A glycine, the one residue with no side chain, sits on a strand within this site on the IrrE N-terminal-like domain-containing protein from Gamaleyavirus. The binder was a nanobody, and both chains are numbered sequentially rather than by an antibody scheme.

Target: MKLNTSPYPVQLEVVHDWSTFSKKYKKAKGIEPEDGSKGITSLLPNGSVLIYAKDNDPITLVHELNHFCIYTFGLIGLPINDESSEAYCYYMDSLLNQVLKYEP

Starting nanobody: QVQLVESGGGLVRPGGSLRLSCAASGSTVSDYFMGWYRQAPGKQRELVARIFSDGNTLYADSVKGRFTISRDNAKNAVYLQMNSLKPEDTAVYYCNAIDTELPLLQYWGQGTQVTVSS

Modelled complex:
Amino acid sequence: MKLNTSPYPVQLEVVHDWSTFSKKYKKAKGIEPEDGSKGITSLLPNGSVLIYAKDNDPITLVHELNHFCIYTFGLIGLPINDESSEAYCYYMDSLLNQVLKYEP
Amino acid sequence: QVQLVESGGGLVRPGGSLRLSCAASGSTVSDYFMGWYRQAPGKQRELVARIFSDGNTLYADSVKGRFTISRDNAKNAVYLQMNSLKPEDTAVYYCNAIDTELPLLQYWGQGTQVTVSS
Repeated sequence: MKLNTSPYPVQLEVVHDWSTFSKKYKKAKGIEPEDGSKGITSLLPNGSVLIYAKDNDPITLVHELNHFCIYTFGLIGLPINDESSEAYCYYMDSLLNQVLKYEP
Repeated sequence: QVQLVESGGGLVRPGGSLRLSCAASGSTVSDYFMGWYRQAPGKQRELVARIFSDGNTLYADSVKGRFTISRDNAKNAVYLQMNSLKPEDTAVYYCNAIDTELPLLQYWGQGTQVTVSS
């Protein structure tokens, strides 16, 4: 699932099964990922991010999306501090809304 | 651990050009996301340009079409070509390296001053 990462120019894809994750990871990095984790956030050579969240587990998703937000702020030069905390929280909200969205 | 040294800053008139260089040692630049930041007096440091390890690039909107980031793996160096310079480009320019596996690990140069003034 590719997420909308506006306003920041860092692309994000979330996958829920290991076979799909390992294939995409190997294609991008040229090596096998380390197996055994419920979740992985991987920063790819093109600056995009690939998340593995086993079976779409909500706690794992929250954990990995926080890694993505931290990496994104670092890549764009936005510090993480009291002045930026609301931007961080709203950005996390926007990502969570996309992964938790239900069809009416 | 990578060490970064900037050079090529100076005084230039509006509309002029400068080329900044960032020499790296201790590690290979292609193993990092390399970038240029700038900080004007009284302002926060801002990203100017980033080059990813696959060669893809990212620019701040204020410099798109005027600045070009490039990498020379043989010289272990990163460059910022700055054309059509404006007074608002006046700042200290910093080279930056982000570890691709541990992206909170960032390395910084000491900076080089660019002054655009008539």

That glycine, G47, lies near the target's strand residue L43 and loop residues P45 and N46, while Y71, G74, L75 and I76 form a helical part of the site. All structures and binding outcomes were computed, not measured. Each variant was compared with its parent, the best design up to that point, and swapped residues always belong to the binder.

## Variant 1: F33→M

The predicted effect of F33→M was to reduce binding sharply. In the parent, this CDR1 phenylalanine lay against target L43 and G47, whereas the variant could not be placed reliably. A flat ring may cover the surface at a glycine better than a flexible chain can.

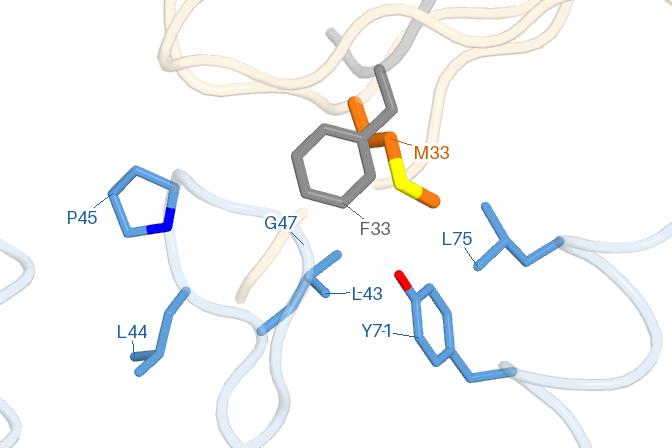
F33→M near target L43, G47 and Y71, with the old side chain gray, the new one orange and target residues blue. Each close-up shows one of several predicted models, with close polar atoms joined by dashes; the text goes by what most predictions agree on, which may be fewer bonds.

## Variant 2: F33→R and F52→D

Modelling F33→R with F52→D suggested far poorer binding. F52, in CDR2, had rested on target N46 and G47, so both rings at the glycine gave way to charges, and no dependable pose emerged. Burying charge there is probably costly, although the two swaps cannot be separated.

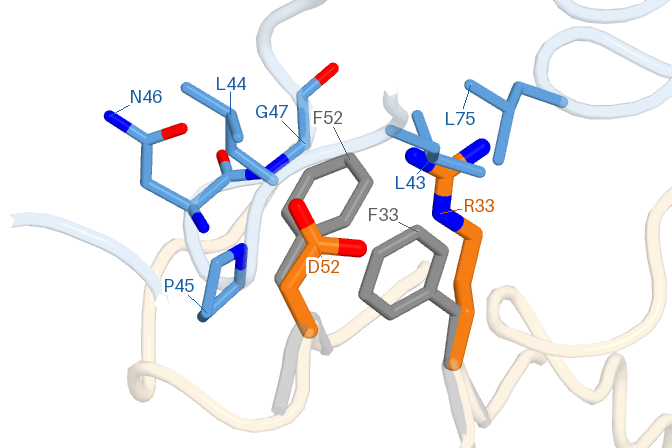
F33→R and F52→D, laid onto the parent's pose, near target L43, N46 and G47.

## Variant 3: F52→Y

In the predicted complex, the F52→Y variant bound about as favorably as the parent. Tyrosine kept the contacts with target N46 and G47, suggesting that the ring did the work and the hydroxyl added little. F52 was retained.

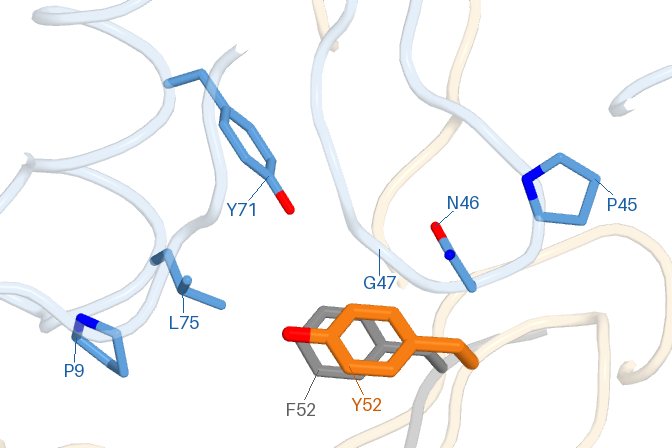
F52→Y beside target N46 and G47.

## Variant 4: T100→F and Q106→N

For T100→F with Q106→N, both in CDR3, the computed verdict was neutral. T100 had grazed target L43, and F100 reached P45 instead, while N106 gave up a faint contact with target G74. Binder L47 and L58 gained contacts with target G77 and I76, respectively, but binder D54 lost its backbone hydrogen bond and packing with P45. These changes may have cancelled, and neither swap was kept.

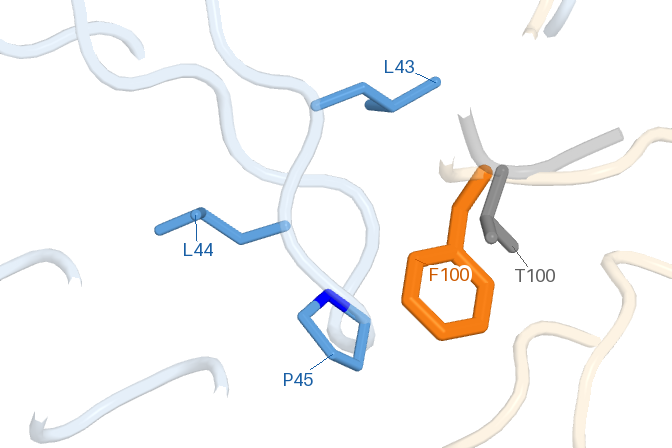
T100→F near target L43, L44 and P45.

## Variant 5: S53→N

S53→N was predicted to do essentially nothing to binding. In CDR2, S53 had made two hydrogen bonds to the backbone of target P45. Asparagine kept the one between main chains and traded the other for packing, while binder D54 stopped packing against P45. The exchange appeared even, and serine stayed.

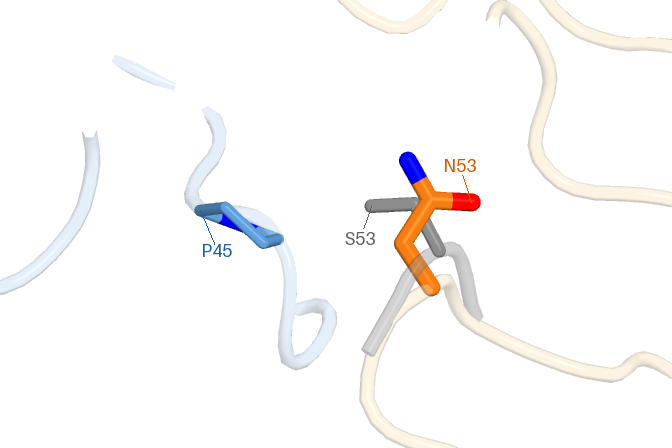
S53→N beside target P45.

## Variant 6: N56→K

As for N56→K, the binder ended up with much the same predicted binding. Lysine lay against target N46, which this CDR2 asparagine had only brushed. The added contact brought no clear benefit, so the parent was unchanged.

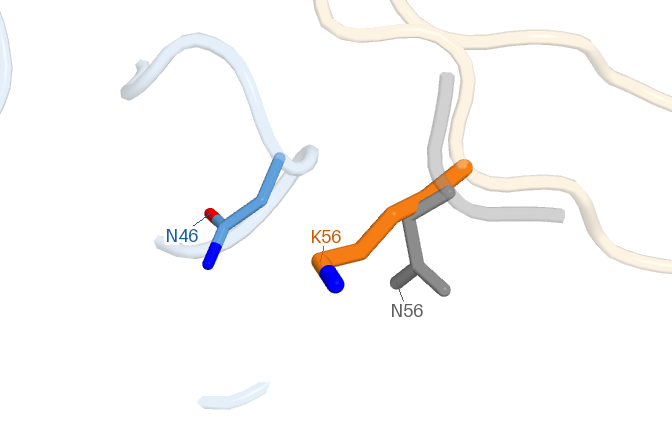
N56→K beside target N46.

## Variant 7: F33→M and E101→D

What F33→M with E101→D did to modelled binding was to weaken it greatly. The parent had the F33 ring on target L43 and G47 and a salt bridge from E101, in CDR3, to target K29; the variant had no reliable pose. Since F33→M alone had done likewise, the effect of shortening the acid remained unknown.

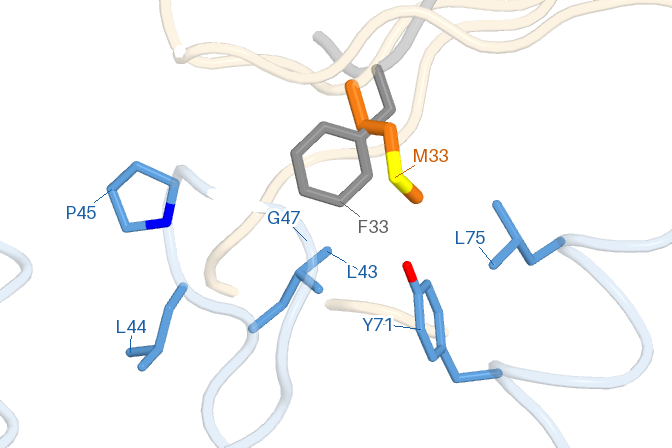
F33→M near target L43, G47 and L75.

## Variant 8: F52→L and T100→K

Calculations on F52→L with T100→K pointed to much poorer binding. The swaps removed the ring from target N46 and G47 and put a charge where threonine had skimmed target L43. The resulting placement was uncertain, and either swap could have been responsible.

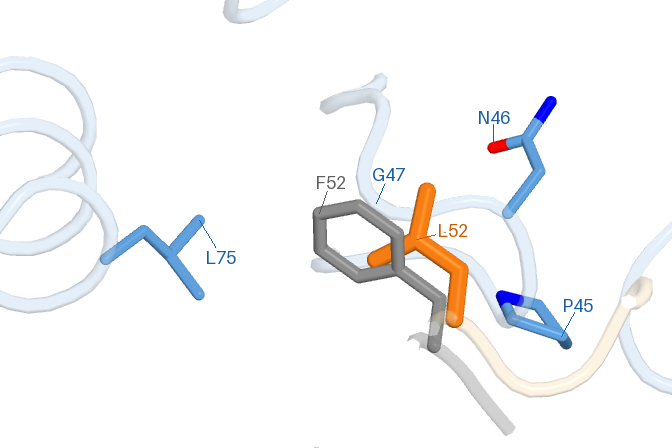
F52→L, laid onto the parent's pose, near target N46, G47 and L75.

## Variant 9: F33→H and L58→Y

In the model, the variant carrying F33→H and L58→Y bound less favorably than the parent. F33 had covered target L43 and G47, and L58, in CDR2, had touched target P9, but no new contacts could be assigned with confidence. Histidine's smaller, polar ring may suit this patch poorly, though the bulkier tyrosine could also have contributed.

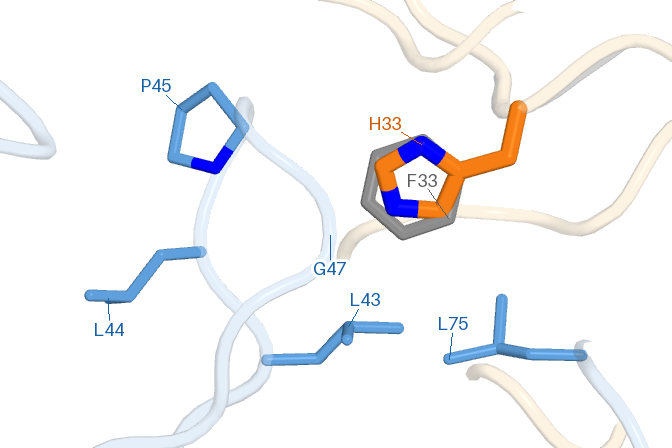
F33→H near target L43, G47 and L75.

## Variant 10: R50→H

For R50→H, the predicted verdict was a gain. This CDR2 arginine had hydrogen-bonded to the backbone of target L75, whereas histidine packed against that leucine. Binder Y37, in the framework, also gained contact with L75, and binder I98 with target Y71. A compact ring probably let the helix sit closer than the long, charged arginine had. This variant became the parent.

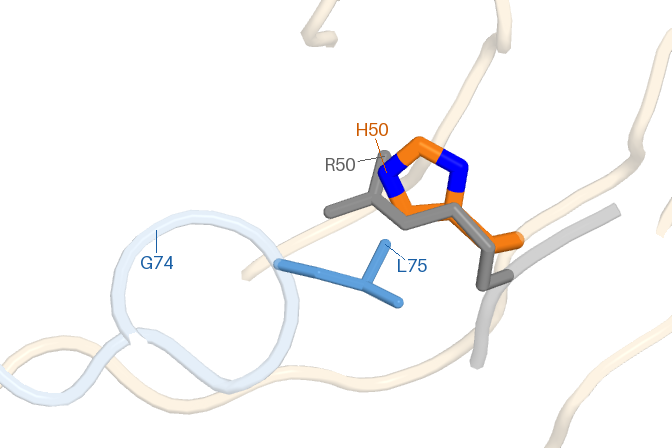
R50→H beside target G74 and L75.

## Variant 11: L58→I

The prediction for L58→I was no real change in binding. Both isomers lay against target P9 and L75, so the branching of the side chain seemed unimportant. Binder N56 gained a hydrogen bond to the backbone of target N46 without evident benefit, and leucine was retained.

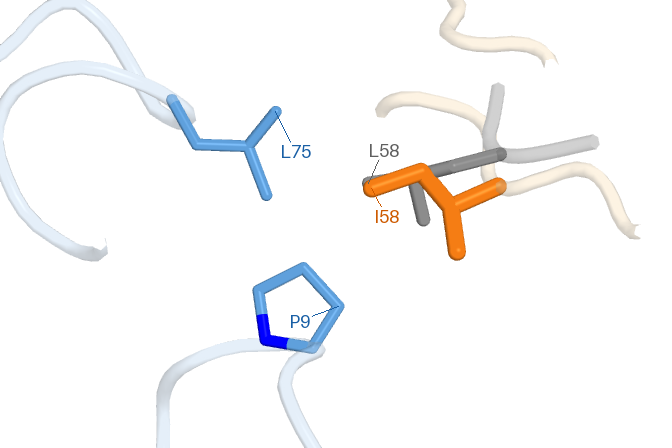
L58→I near target P9 and L75.

## Variant 12: I98→P

With I98→P, the binder ended up binding far worse in the model. This CDR3 isoleucine had packed against target Y71 and L75, and the variant could not be positioned with any certainty. Proline shortens the hydrophobic reach and constrains the backbone, either of which could explain the loss.

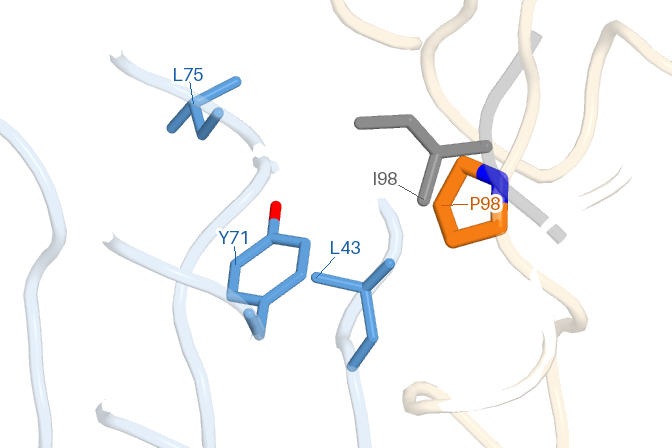
I98→P near target L43, Y71 and L75.

## Variant 13: Q106→P

The computed effect of Q106→P was to reduce binding. Glutamine had rested on target G74, while proline made no lasting contact. Because N106 had also lost contact in a neutral double variant, proline's constraint on CDR3 may have mattered as well.

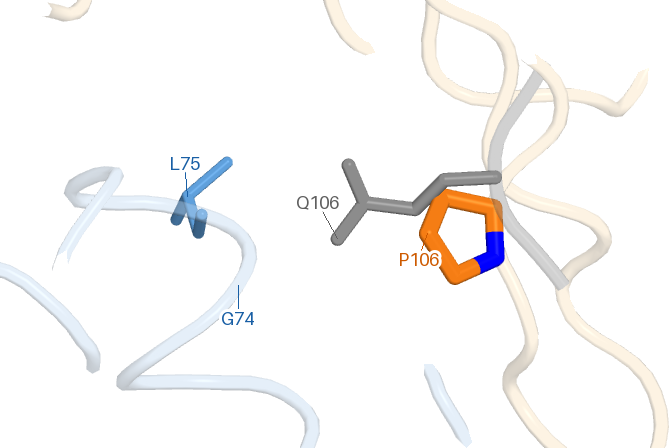
Q106→P near target G74 and L75.

## Variant 14: F33→V

Modelling F33→V indicated much weaker binding. Phenylalanine now spanned target L43, G47 and Y71, but valine reached only L43. Binder Y37, F52 and S53 lost their contact with target L75, contact with N46 and backbone hydrogen bond with P45, respectively. A new backbone hydrogen bond from binder T100 to L43 did not compensate. The large ring apparently helped to seat its neighbors.

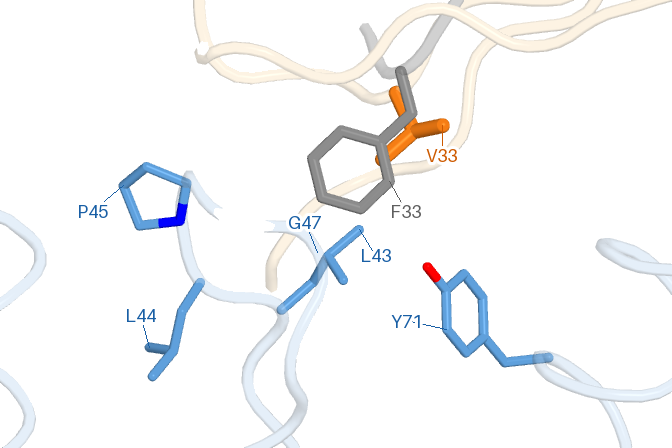
F33→V near target L43, G47 and Y71.

## Variant 15: S53→Y

In the predicted complex, the S53→Y variant bound less favorably than the parent. Like serine in this parent, tyrosine packed on target P45 and shared a backbone hydrogen bond with it, and binder N56 gained a bond to the backbone of target N46. The contacts did not explain the decline, although the ring may be too bulky here.

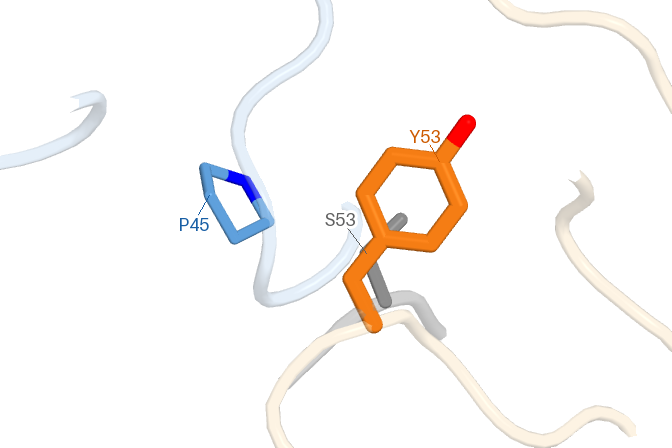
S53→Y beside target P45.

## Variant 16: F52→A

For F52→A, the computed verdict was a large loss. The ring had bridged target N46, G47 and L75, and with only a methyl group left, no trustworthy pose was found. Together with the tolerance of tyrosine, this suggested a need for a broad aromatic surface.

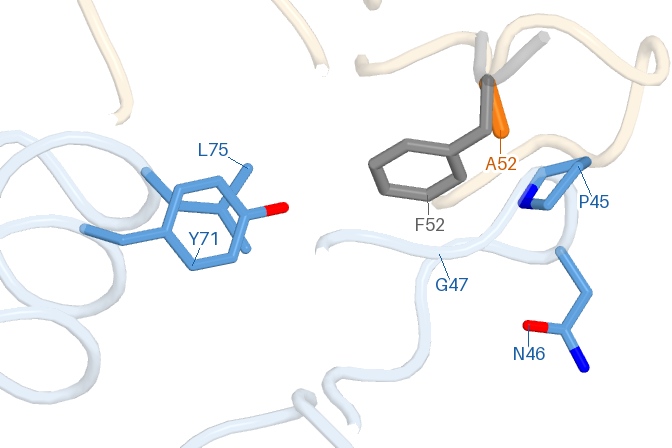
F52→A near target N46, G47 and L75.

## Variant 17: N56→T

N56→T was predicted to enhance binding. Threonine settled against target N46, where asparagine had made only glancing contact. Lysine had reached N46 without benefit in an earlier parent, so contact alone was not the explanation; a short, branched side chain may fit at less cost in flexibility. The swap was carried forward.

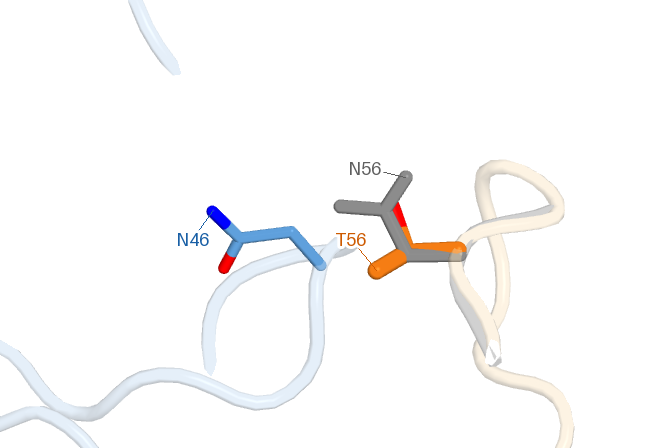
N56→T beside target N46.

## Variant 18: S53→T and L104→A

As for S53→T with L104→A, the binder ended up with better predicted binding. T53 kept the main-chain hydrogen bond with target P45 and made a second bond to its backbone in place of serine's packing. In CDR3, A104 largely withdrew from target L43 and Y71, while binder L102 gained contacts with target T41 and L43. Trimming the leucine may have let the loop resettle, but neither swap was tested alone. Both were kept.

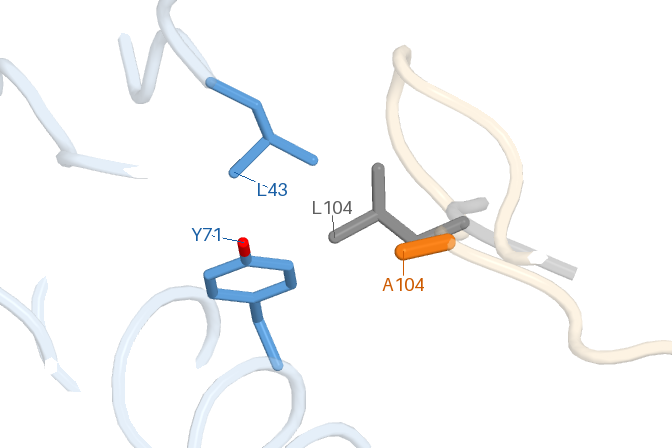
L104→A near target L43 and Y71.

## The final design

The best design combined R50→H, S53→T, N56→T and L104→A. It was predicted to bind far better than the starting nanobody, with a confidently modelled interface.

Final nanobody: QVQLVESGGGLVRPGGSLRLSCAASGSTVSDYFMGWYRQAPGKQRELVAHIFTDGTTLYADSVKGRFTISRDNAKNAVYLQMNSLKPEDTAVYYCNAIDTELPALQYWGQGTQVTVSS

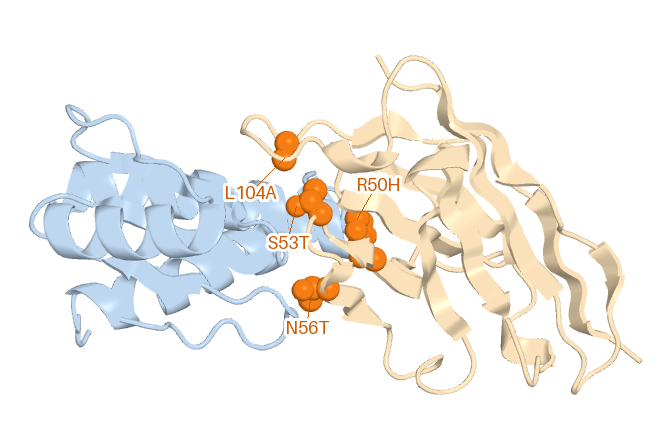
The whole final complex, with the target pale blue, the binder pale orange and the side chains that differ from the start as orange spheres.

## What the target wants

The predictions favored two aromatic rings over target G47: phenylalanine at binder position 33, also reaching target L43 and Y71, and phenylalanine or tyrosine at 52. Around target L75, they favored close packing from binder Y37, I98 and a histidine rather than arginine at 50. The target's P45–N46 loop was best met by backbone hydrogen bonds from binder positions 53 and 54, with a small polar residue at 53 and threonine at 56. Leucine or isoleucine served at 58 against target P9. In the final CDR3, L102 covered target T41, L43 and H67, with alanine at 104, and Q106 hydrogen-bonded to the backbone of target G74.

The predictions argued against giving up either ring, against tyrosine at 53 and against proline at 98 or 106. An extra contact or hydrogen bond did not by itself ensure better predicted binding.